# Minibinder variants against a bacterial cyclic nucleotide-binding domain protein

Target, a bacterial cyclic nucleotide-binding domain-containing protein: MYIQQTDLFKGMDKDFLKQVMDITMKESHEEGEFLFHEGDSAIYSYVLLKGRINVTIGEIGHVVFVVSRPGEAFGWSSLTDRDVYSAAAECREPTRLLKMDRDQFKKILDKDPANGFIFFKRLAGSLGSRLIQSYKQISAASQAGISPSFGTGQTLKSGVNE

Starting minibinder, 65 residues: ESEEEKRQERIYKEANVKHDEMEAELEAKKAAKKAAGEGTEEAYQALDKEFLLDYFLYLQELSKQ

Predicted structure:
Amino acid sequence: MYIQQTDLFKGMDKDFLKQVMDITMKESHEEGEFLFHEGDSAIYSYVLLKGRINVTIGEIGHVVFVVSRPGEAFGWSSLTDRDVYSAAAECREPTRLLKMDRDQFKKILDKDPANGFIFFKRLAGSLGSRLIQSYKQISAASQAGISPSFGTGQTLKSGVNE
Amino acid sequence: ESEEEKRQERIYKEANVKHDEMEAELEAKKAAKKAAGEGTEEAYQALDKEFLLDYFLYLQELSKQ
């Protein structure tokens, strides 16, 4: 299920969810606000409650996907031991989200390996779905005469330098 | 779009309406705390955490439909 793959906390009990909520912050942001830029230190991960987030790469801000579903996680690089965000995140409209510190969340998961396994399995599913969307963007760019470009260890970059 | 994607989109629209209702209640609770002279950052954070827990439990139940 596409939606169920983005609900990272599905089926987790109330006590676990309470522990997670104890380390989260609810935030409100205006249209046009950036949560992070490409290359920023990846300290936080986010879950969308309401709104839309443009995830962008490159100097011109090419949109590679849109985070728009309640419960959808983004900024997950902080959970994969990467040091920096590989993309920017911009609020496309008034946004409500939760923000969690990567180190604090990892401590919770380290003490609860069963829920940790479930969470990361779901994260992998969500990332797989985003990868498939990237393949579709590559295919569409090739048909439109825009050559895809592959950066070293980065998400797909289109050749939109004009 | 698949029929399942259309079903999930309807469920997401329902979730957004519920979110707005619950957020209005949250803001009313914060306003009551402020009016009572109890509007500390700790009080607001406690209300936020209650909202987040309740909303995620709601999302879990909604996803079973």
């Amino acid at each position: 299920m596409y939606i169920q793959q983005t609900d990272l906390f599905k089926g987790m009990d109330k006590d676990f969810l309470k522990q997670v909520m104890d380390i989260t912050m609810k935030e409100s942001h205006e249209e046009g606000e950036f949560l992070f830029h490409e290359g920023d230190s990846a300290i936080y991960s986010y879950v969308l409650l309401k709104g839309r987030i443009n995830v962008t790469i490159g100097e011109i801000g090419h949109v590679v996907f849109v985070v728009s579903r309640p419960g959808e996680a983004f900024g997950w690089s902080s959970l994969t031991d990467r040091d920096v965000y590989s993309a920017a995140a911009e609020c496309r409209e008034p946004t409500r989200l939760l923000k969690m510190d990567r180190d604090q969340f990892k401590k919770i998961l380290d003490k609860d390996p069963a829920n940790g396994f479930i969470f990361f399995k779901r994260l992998a599913g969500s990332l797989g779905s985003r990868l498939i969307q990237s393949y579709k963007q590559i295919s569409a760019a090739s048909q439109a005469g825009i050559s895809p470009s592959f950066g070293t260890g980065q998400t797909l970059k289109s050749g939109v330098n004009e | 779009e698949s029929e399942e994607e259309k079903r999930q989109e309807r469920i997401y629209k329902e979730a957004n309406v519920k979110h707005d209702e619950m957020e209005a209640e949250l803001e009313a609770k914060k306003a009551a705390k402020k009016a009572a002279g109890e509007g500390t950052e700790e009080a607001y954070q406690a209300l936020d955490k209650e909202f987040l827990l309740d909303y995620f439990l709601y999302l879990q139940e909604l996803s079973k439909q």

All structures and binding effects described here were predicted by computation, and none was measured at the bench.

The binder laid two helices across the target. On helix 1, Y12 and A15 rested against target P70, while H19 lay against target K50 and R96. D20 formed a salt bridge with target K50, and E23 did so with target K26 and R96. On helix 2, L52, L53, Y55 and F56 covered a nonpolar patch made of target L17, M21, V47, L49 and L98. K49 and Q60 hydrogen-bonded to the target backbone at D22 and F9, respectively.

Residues belong to the binder unless labelled as the target's. Each mutant was built on the current lead, the best design up to that point, and compared with it.

## The nonpolar patch and the neighbouring salt bridges

The predicted verdict on F56M was improved binding. The phenylalanine on helix 2 had touched target M21, V47, L49 and L98. Methionine kept only target M21 and V47, while neighbouring L57 gained a contact with target L17. A flexible, unbranched side chain may have let the helix settle more comfortably than a rigid ring did. This mutant became the current lead.

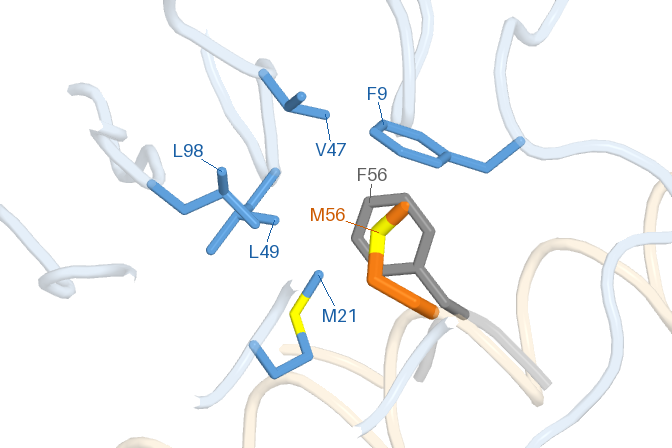
Binder swap F56->M, with the old side chain in gray, the new one in orange, and target F9, M21, V47, L49 and L98 in blue. The close-ups each come from a single predicted structure, whose polar contacts are dashed; the discussion ignores those that don't recur across predictions.

With E23->Y/M56->I, modelled binding weakened sharply. Tyrosine still lay against target R96 but, lacking a charge, lost the salt bridges to target K26 and R96. Isoleucine touched target L17 instead of M21 and V47, and K49 lost its backbone hydrogen bond. The missing charge, the branched side chain or both could have been responsible.

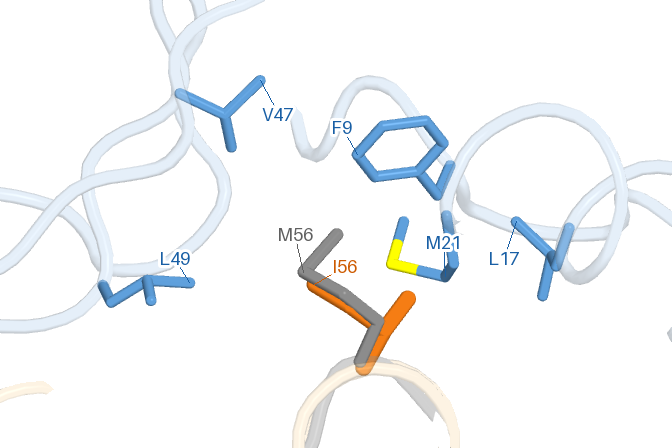
The M56->I swap beside target F9, L17, M21, V47 and L49.

What F51->E/L53->E did, basically, was cut predicted binding severely. F51 had leaned on target K26, and L53 on the target helix carrying L17, K18 and M21. The mutant could not be placed reliably on the target, so its contacts were unknown. Burying a carboxylate where a nonpolar side chain had fitted was probably costly.

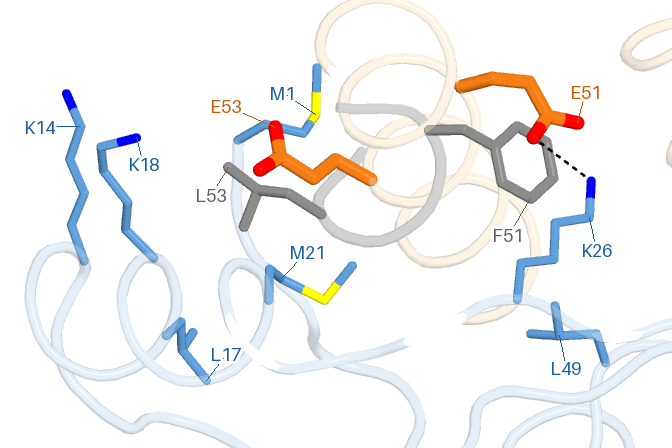
The L53->E and F51->E swaps with target L17, K18, M21 and K26.

L53->Q/Q60->W left the binder's computed hold on the target far looser than the current lead's. No trustworthy bound arrangement emerged. Glutamine put a polar amide in place of the leucine that had covered target L17 and M21, and tryptophan replaced the amide that had bonded to the backbone of target F9. Either swap might have unseated helix 2.

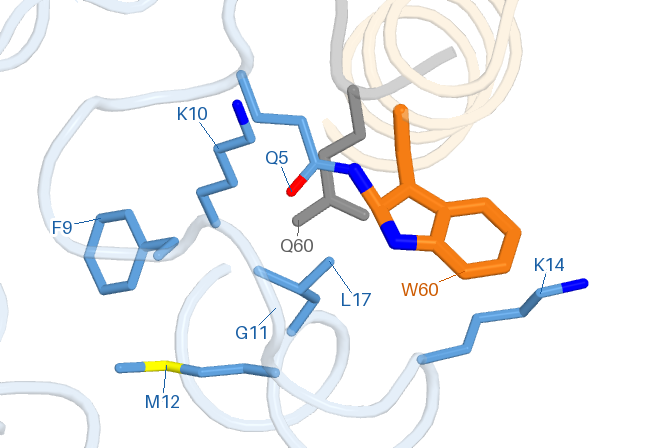
The Q60->W swap near target F9, K10, G11 and M12.

With E4->M/L52->Q swapped in, the design was predicted to bind much like the current lead. E4 had lacked a steady partner, whereas methionine reached target M1 and Y2. Q52 kept leucine's contacts with target M21, K26 and L98, lost target L49, and hydrogen-bonded to target T24 and the backbone of target M21 and K26. Meanwhile, L26 and D48 left target K26, and K49 lost its backbone hydrogen bond. Gains and losses may have cancelled, and neither swap was kept.

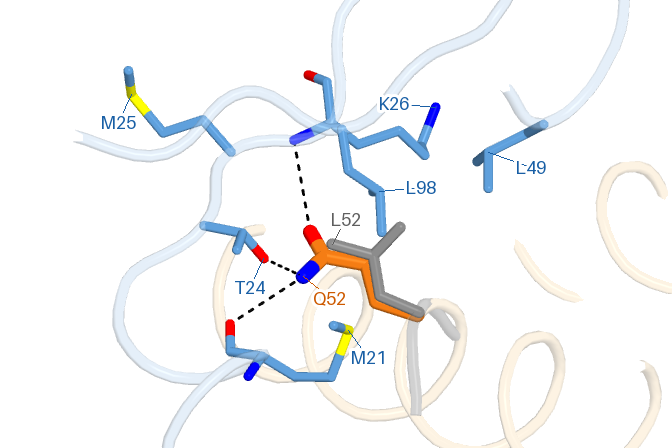
The L52->Q swap among target M21, T24, K26, L49 and L98.

The computed verdict on E23->Q/L57->Y was greatly reduced binding. E23 had paired with target K26 and R96, and L57 had rested on target K14 and L17, but the mutant gave no dependable complex to inspect. Glutamine has glutamate's shape without its charge, so weaker attraction to the basic pair was plausible. So was crowding by the larger tyrosine.

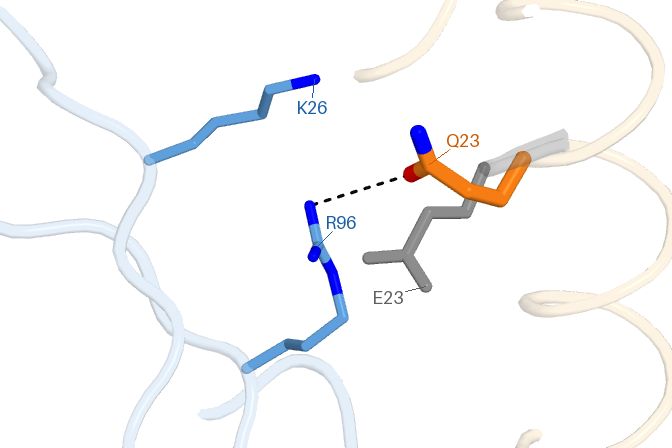
The E23->Q swap facing target K26 and R96.

## The middle of helix 2, around target M21 and K26

With L52->P/L59->F, predicted binding weakened. Proline retained target M21 and L98 but gave up target K26 and L49, while F59 touched target P70 as leucine had. H19 shifted from target K50 to target K26 and L49, and both L26 and D48 lost target K26. Proline cannot donate a backbone hydrogen bond and may have distorted the helix, although its effect was not separated from that of F59.

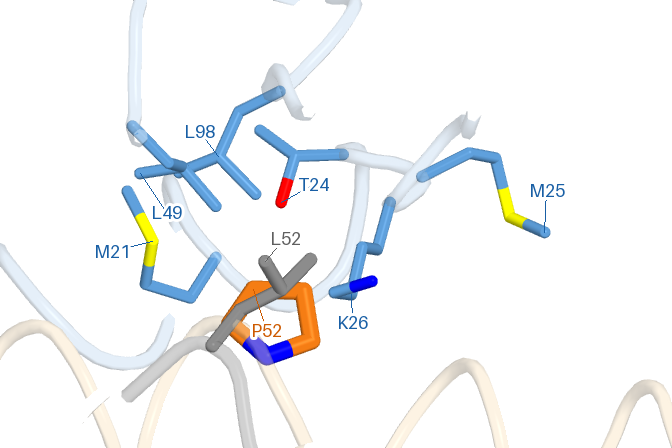
The L52->P swap with target M21, K26, L49 and L98.

In essence, Y44->E/F51->M reduced modelled binding. Position 44 had no lasting contact with the target before or after. M51 only grazed target K26, against which the phenylalanine had packed. Helix 1 also rearranged: Y12 moved from target P70 to G51, E9 formed a salt bridge with target R52, and R7 approached the like charge of target R69. The aromatic residues may have helped hold the helices in position.

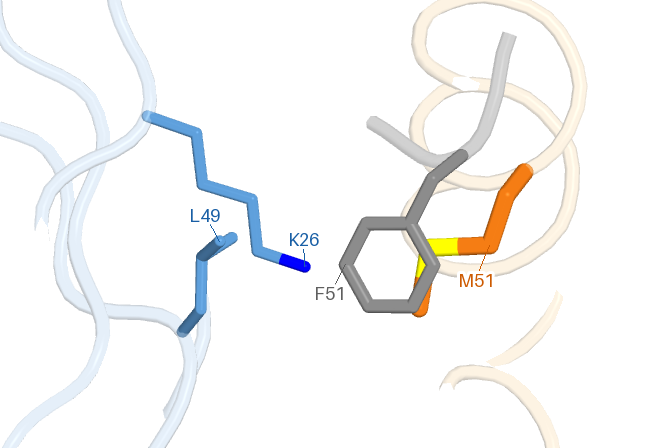
The F51->M swap next to target K26 and L49.

L52->D left the predicted grip on the target looser than the current lead's. Aspartate kept leucine's contacts with target M21 and L98, lost target L49, and made a salt bridge with target K26. However, E23 lost its own bridge to that lysine, Y12 left target P70, and R7 neared target R69. The new charge seemed to compete with an existing pair while sitting in unfavourably nonpolar surroundings.

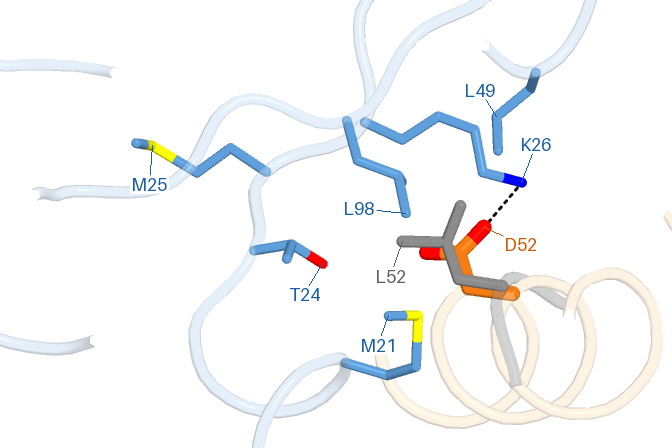
The L52->D swap beside target M21, K26, L49 and L98.

Swapping in K49->R/L52->Y produced a weaker binder in the prediction. Arginine lay against target M21 and D22 without lysine's hydrogen bond to the backbone of target D22. Tyrosine kept target K26 and L98 but lost target M21 and L49, and L26 came away from target K26. The ring may have been too bulky here, though the lost hydrogen bond could also have mattered.

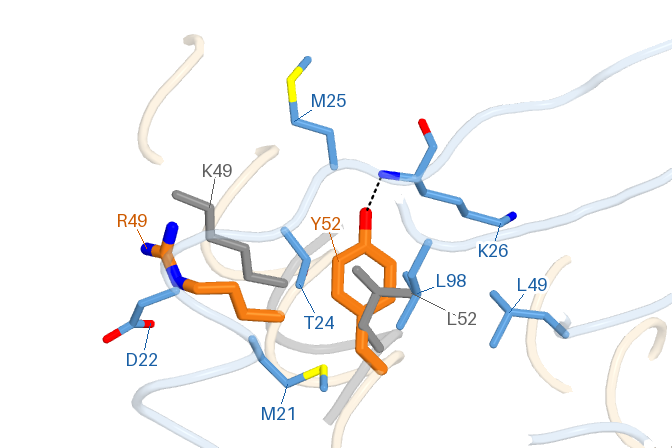
The L52->Y and K49->R swaps with target M21, D22, K26, L49 and L98.

For L52->G/L53->F, the modelled verdict was much poorer binding. The two leucines had together covered target L17, K18, M21, K26, L49 and L98, and the mutant found no convincing position on the target. Glycine offers no side chain and tends to destabilize helices, while phenylalanine needs more room than leucine. Either could have disrupted this stretch.

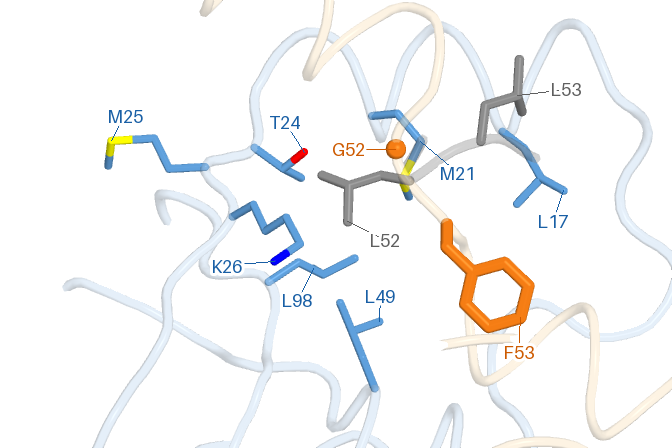
The L52->G and L53->F swaps, laid onto the earlier design's pose, with target L17, M21, K26, L49 and L98.

With A15->V/L52->A, computed binding improved. Valine touched target P70 just as alanine had. A52 kept target M21 and L98 and gave up target K26 and L49. New contacts appeared elsewhere: I11 with target I3, H19 with target L49, and M56 with target L17. A small, helix-favouring residue at 52 may have let its neighbours settle closer, but valine could also have contributed. Both swaps were carried into the current lead, alongside M56.

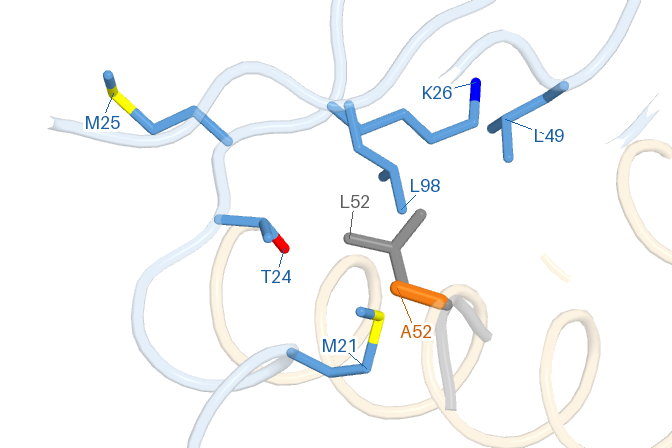
The L52->A swap among target M21, K26, L49 and L98.

## The loop between the helices

What G39->S did was leave predicted binding about where it had been. Neither glycine nor serine made a steady contact with the target from this loop, which fitted the lack of effect. The current lead kept G39.

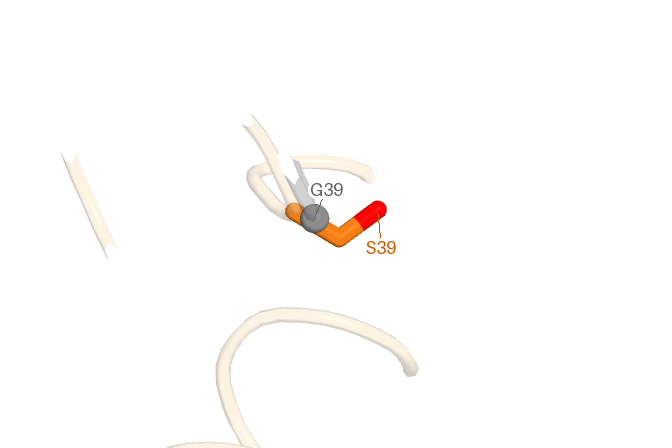
The G39->S swap, with no target residue near enough to be drawn.

## The face toward target P70 and K50

Y12->N left the modelled hold on the target essentially as it was. Asparagine touched target P70 as tyrosine had. Q8 gained target R69, while I11 lost target I3 and L59 lost target P70. The aromatic ring appeared dispensable, but the swap was not carried forward.

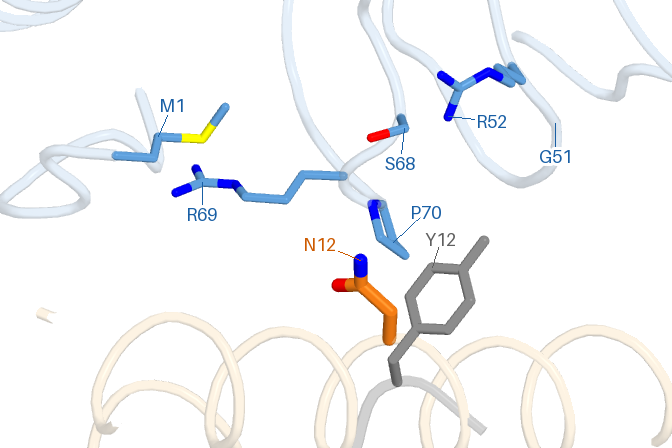
The Y12->N swap near target R52, S68, R69 and P70.

Once Y12->E was swapped in, the design was expected to bind about as well as the current lead. Glutamate kept the contact with target P70 and added target Y2, while I11 lost target I3 and M56 lost target L17 and V47. A negative charge seemed tolerable here, perhaps because it could remain in water. The current lead was unchanged.

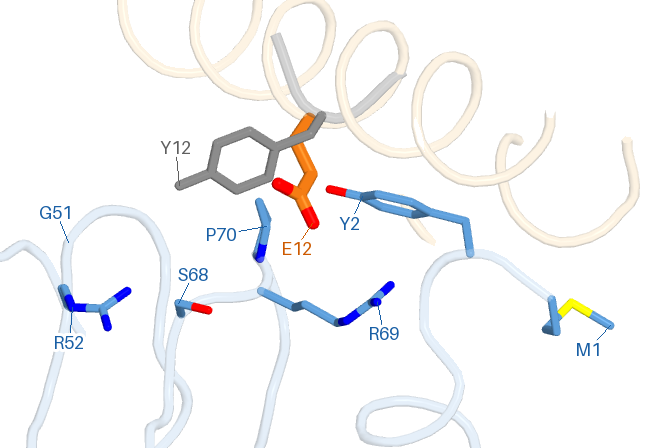
The Y12->E swap with target Y2, R52, R69 and P70.

The predicted verdict on Y12->T/V15->A was stronger binding. Both positions still touched target P70, now with smaller side chains, and position 15 was back to its starting alanine. Q8 gained target R69 and I11 lost target I3, but those shifts had also accompanied the neutral Y12->N, so the contacts did not explain the gain. This mutant became the current lead, retaining A52 and M56.

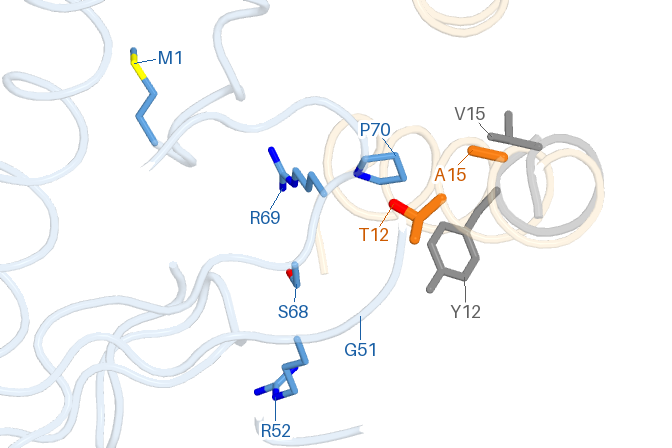
The Y12->T and V15->A swaps beside target S68, R69 and P70.

With T12->D, computed binding held steady. Aspartate stayed against target P70 and added a salt bridge with target R69, to which Q8 also hydrogen-bonded. Such polar pairs may have done little more than repay the cost of displacing water. T12 was retained.

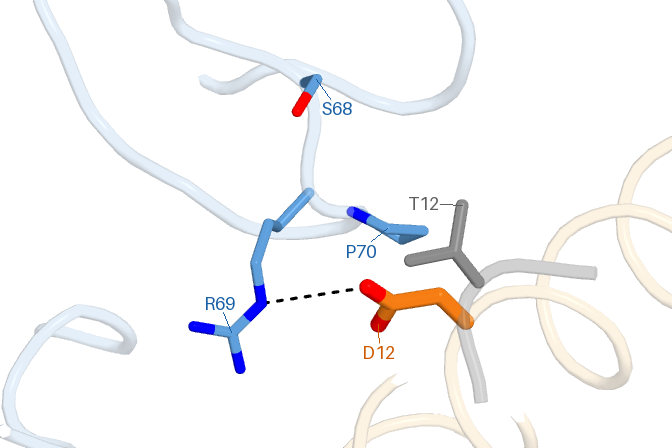
The T12->D swap facing target S68, R69 and P70.

H19->F/Y55->F basically left predicted binding unchanged. F19 kept histidine's contacts with target K50 and R96 and added target L49. F55 remained against target L49 and reached target P70, but without the hydroxyl it lost the hydrogen bond to the backbone of target L49. E23 also stopped packing against target R96. Extra nonpolar contact may have balanced these losses, and neither swap was kept.

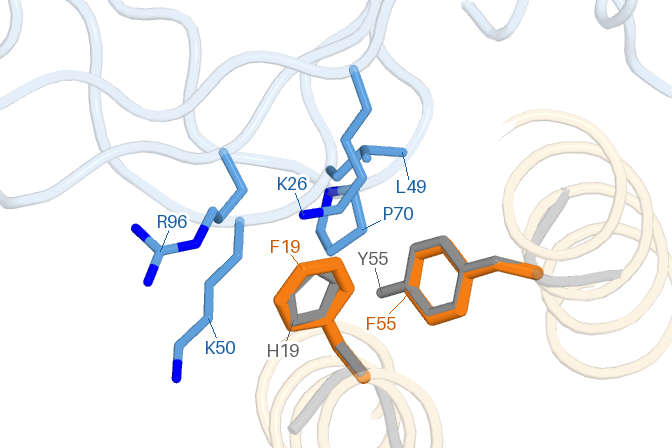
The H19->F and Y55->F swaps with target L49, K50, P70 and R96.

## The interface as a whole

The best design overall carried Y12->T/L52->A/F56->M and was predicted to bind far better than the start, with a confidently modelled interface.

Its sequence: ESEEEKRQERITKEANVKHDEMEAELEAKKAAKKAAGEGTEEAYQALDKEFALDYMLYLQELSKQ

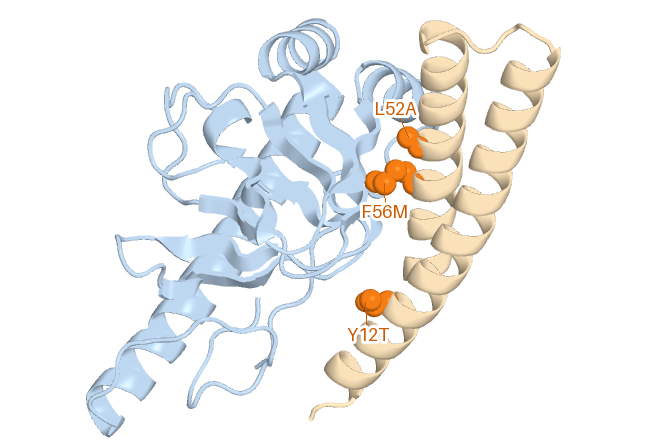
The whole final complex, with the target in pale blue, the binder in pale orange, and side chains that differ from the start as orange spheres.

The predictions favoured a helix 2 that met the target's nonpolar patch with modest bulk. Flexible methionine at 56 lay against target F9, L17, M21 and V47, and was the only swap to help on its own. Alanine at 52 met target M21 and L98, while leucines at 53 and 57 covered the target helix around L17. Aspartate at 52 was unfavourable by itself, as were pairs of swaps that put proline, glycine or tyrosine there, whereas a pair with glutamine was tolerated.

Around this core, the favoured designs kept acidic E23 between target K26 and R96, aromatic F51 against target K26, and K49 and Q60 as hydrogen-bond partners for the target backbone. Every mutant that replaced E23 or L53 was predicted to bind far worse, which argued for leaving both alone, although each carried a second swap. Against target P70, the predictions favoured the compact combination of T12 and A15, with position 12 accepting several polar or acidic side chains. An added salt bridge or hydrogen bond was no guarantee of better predicted binding, particularly where existing contacts were lost in exchange.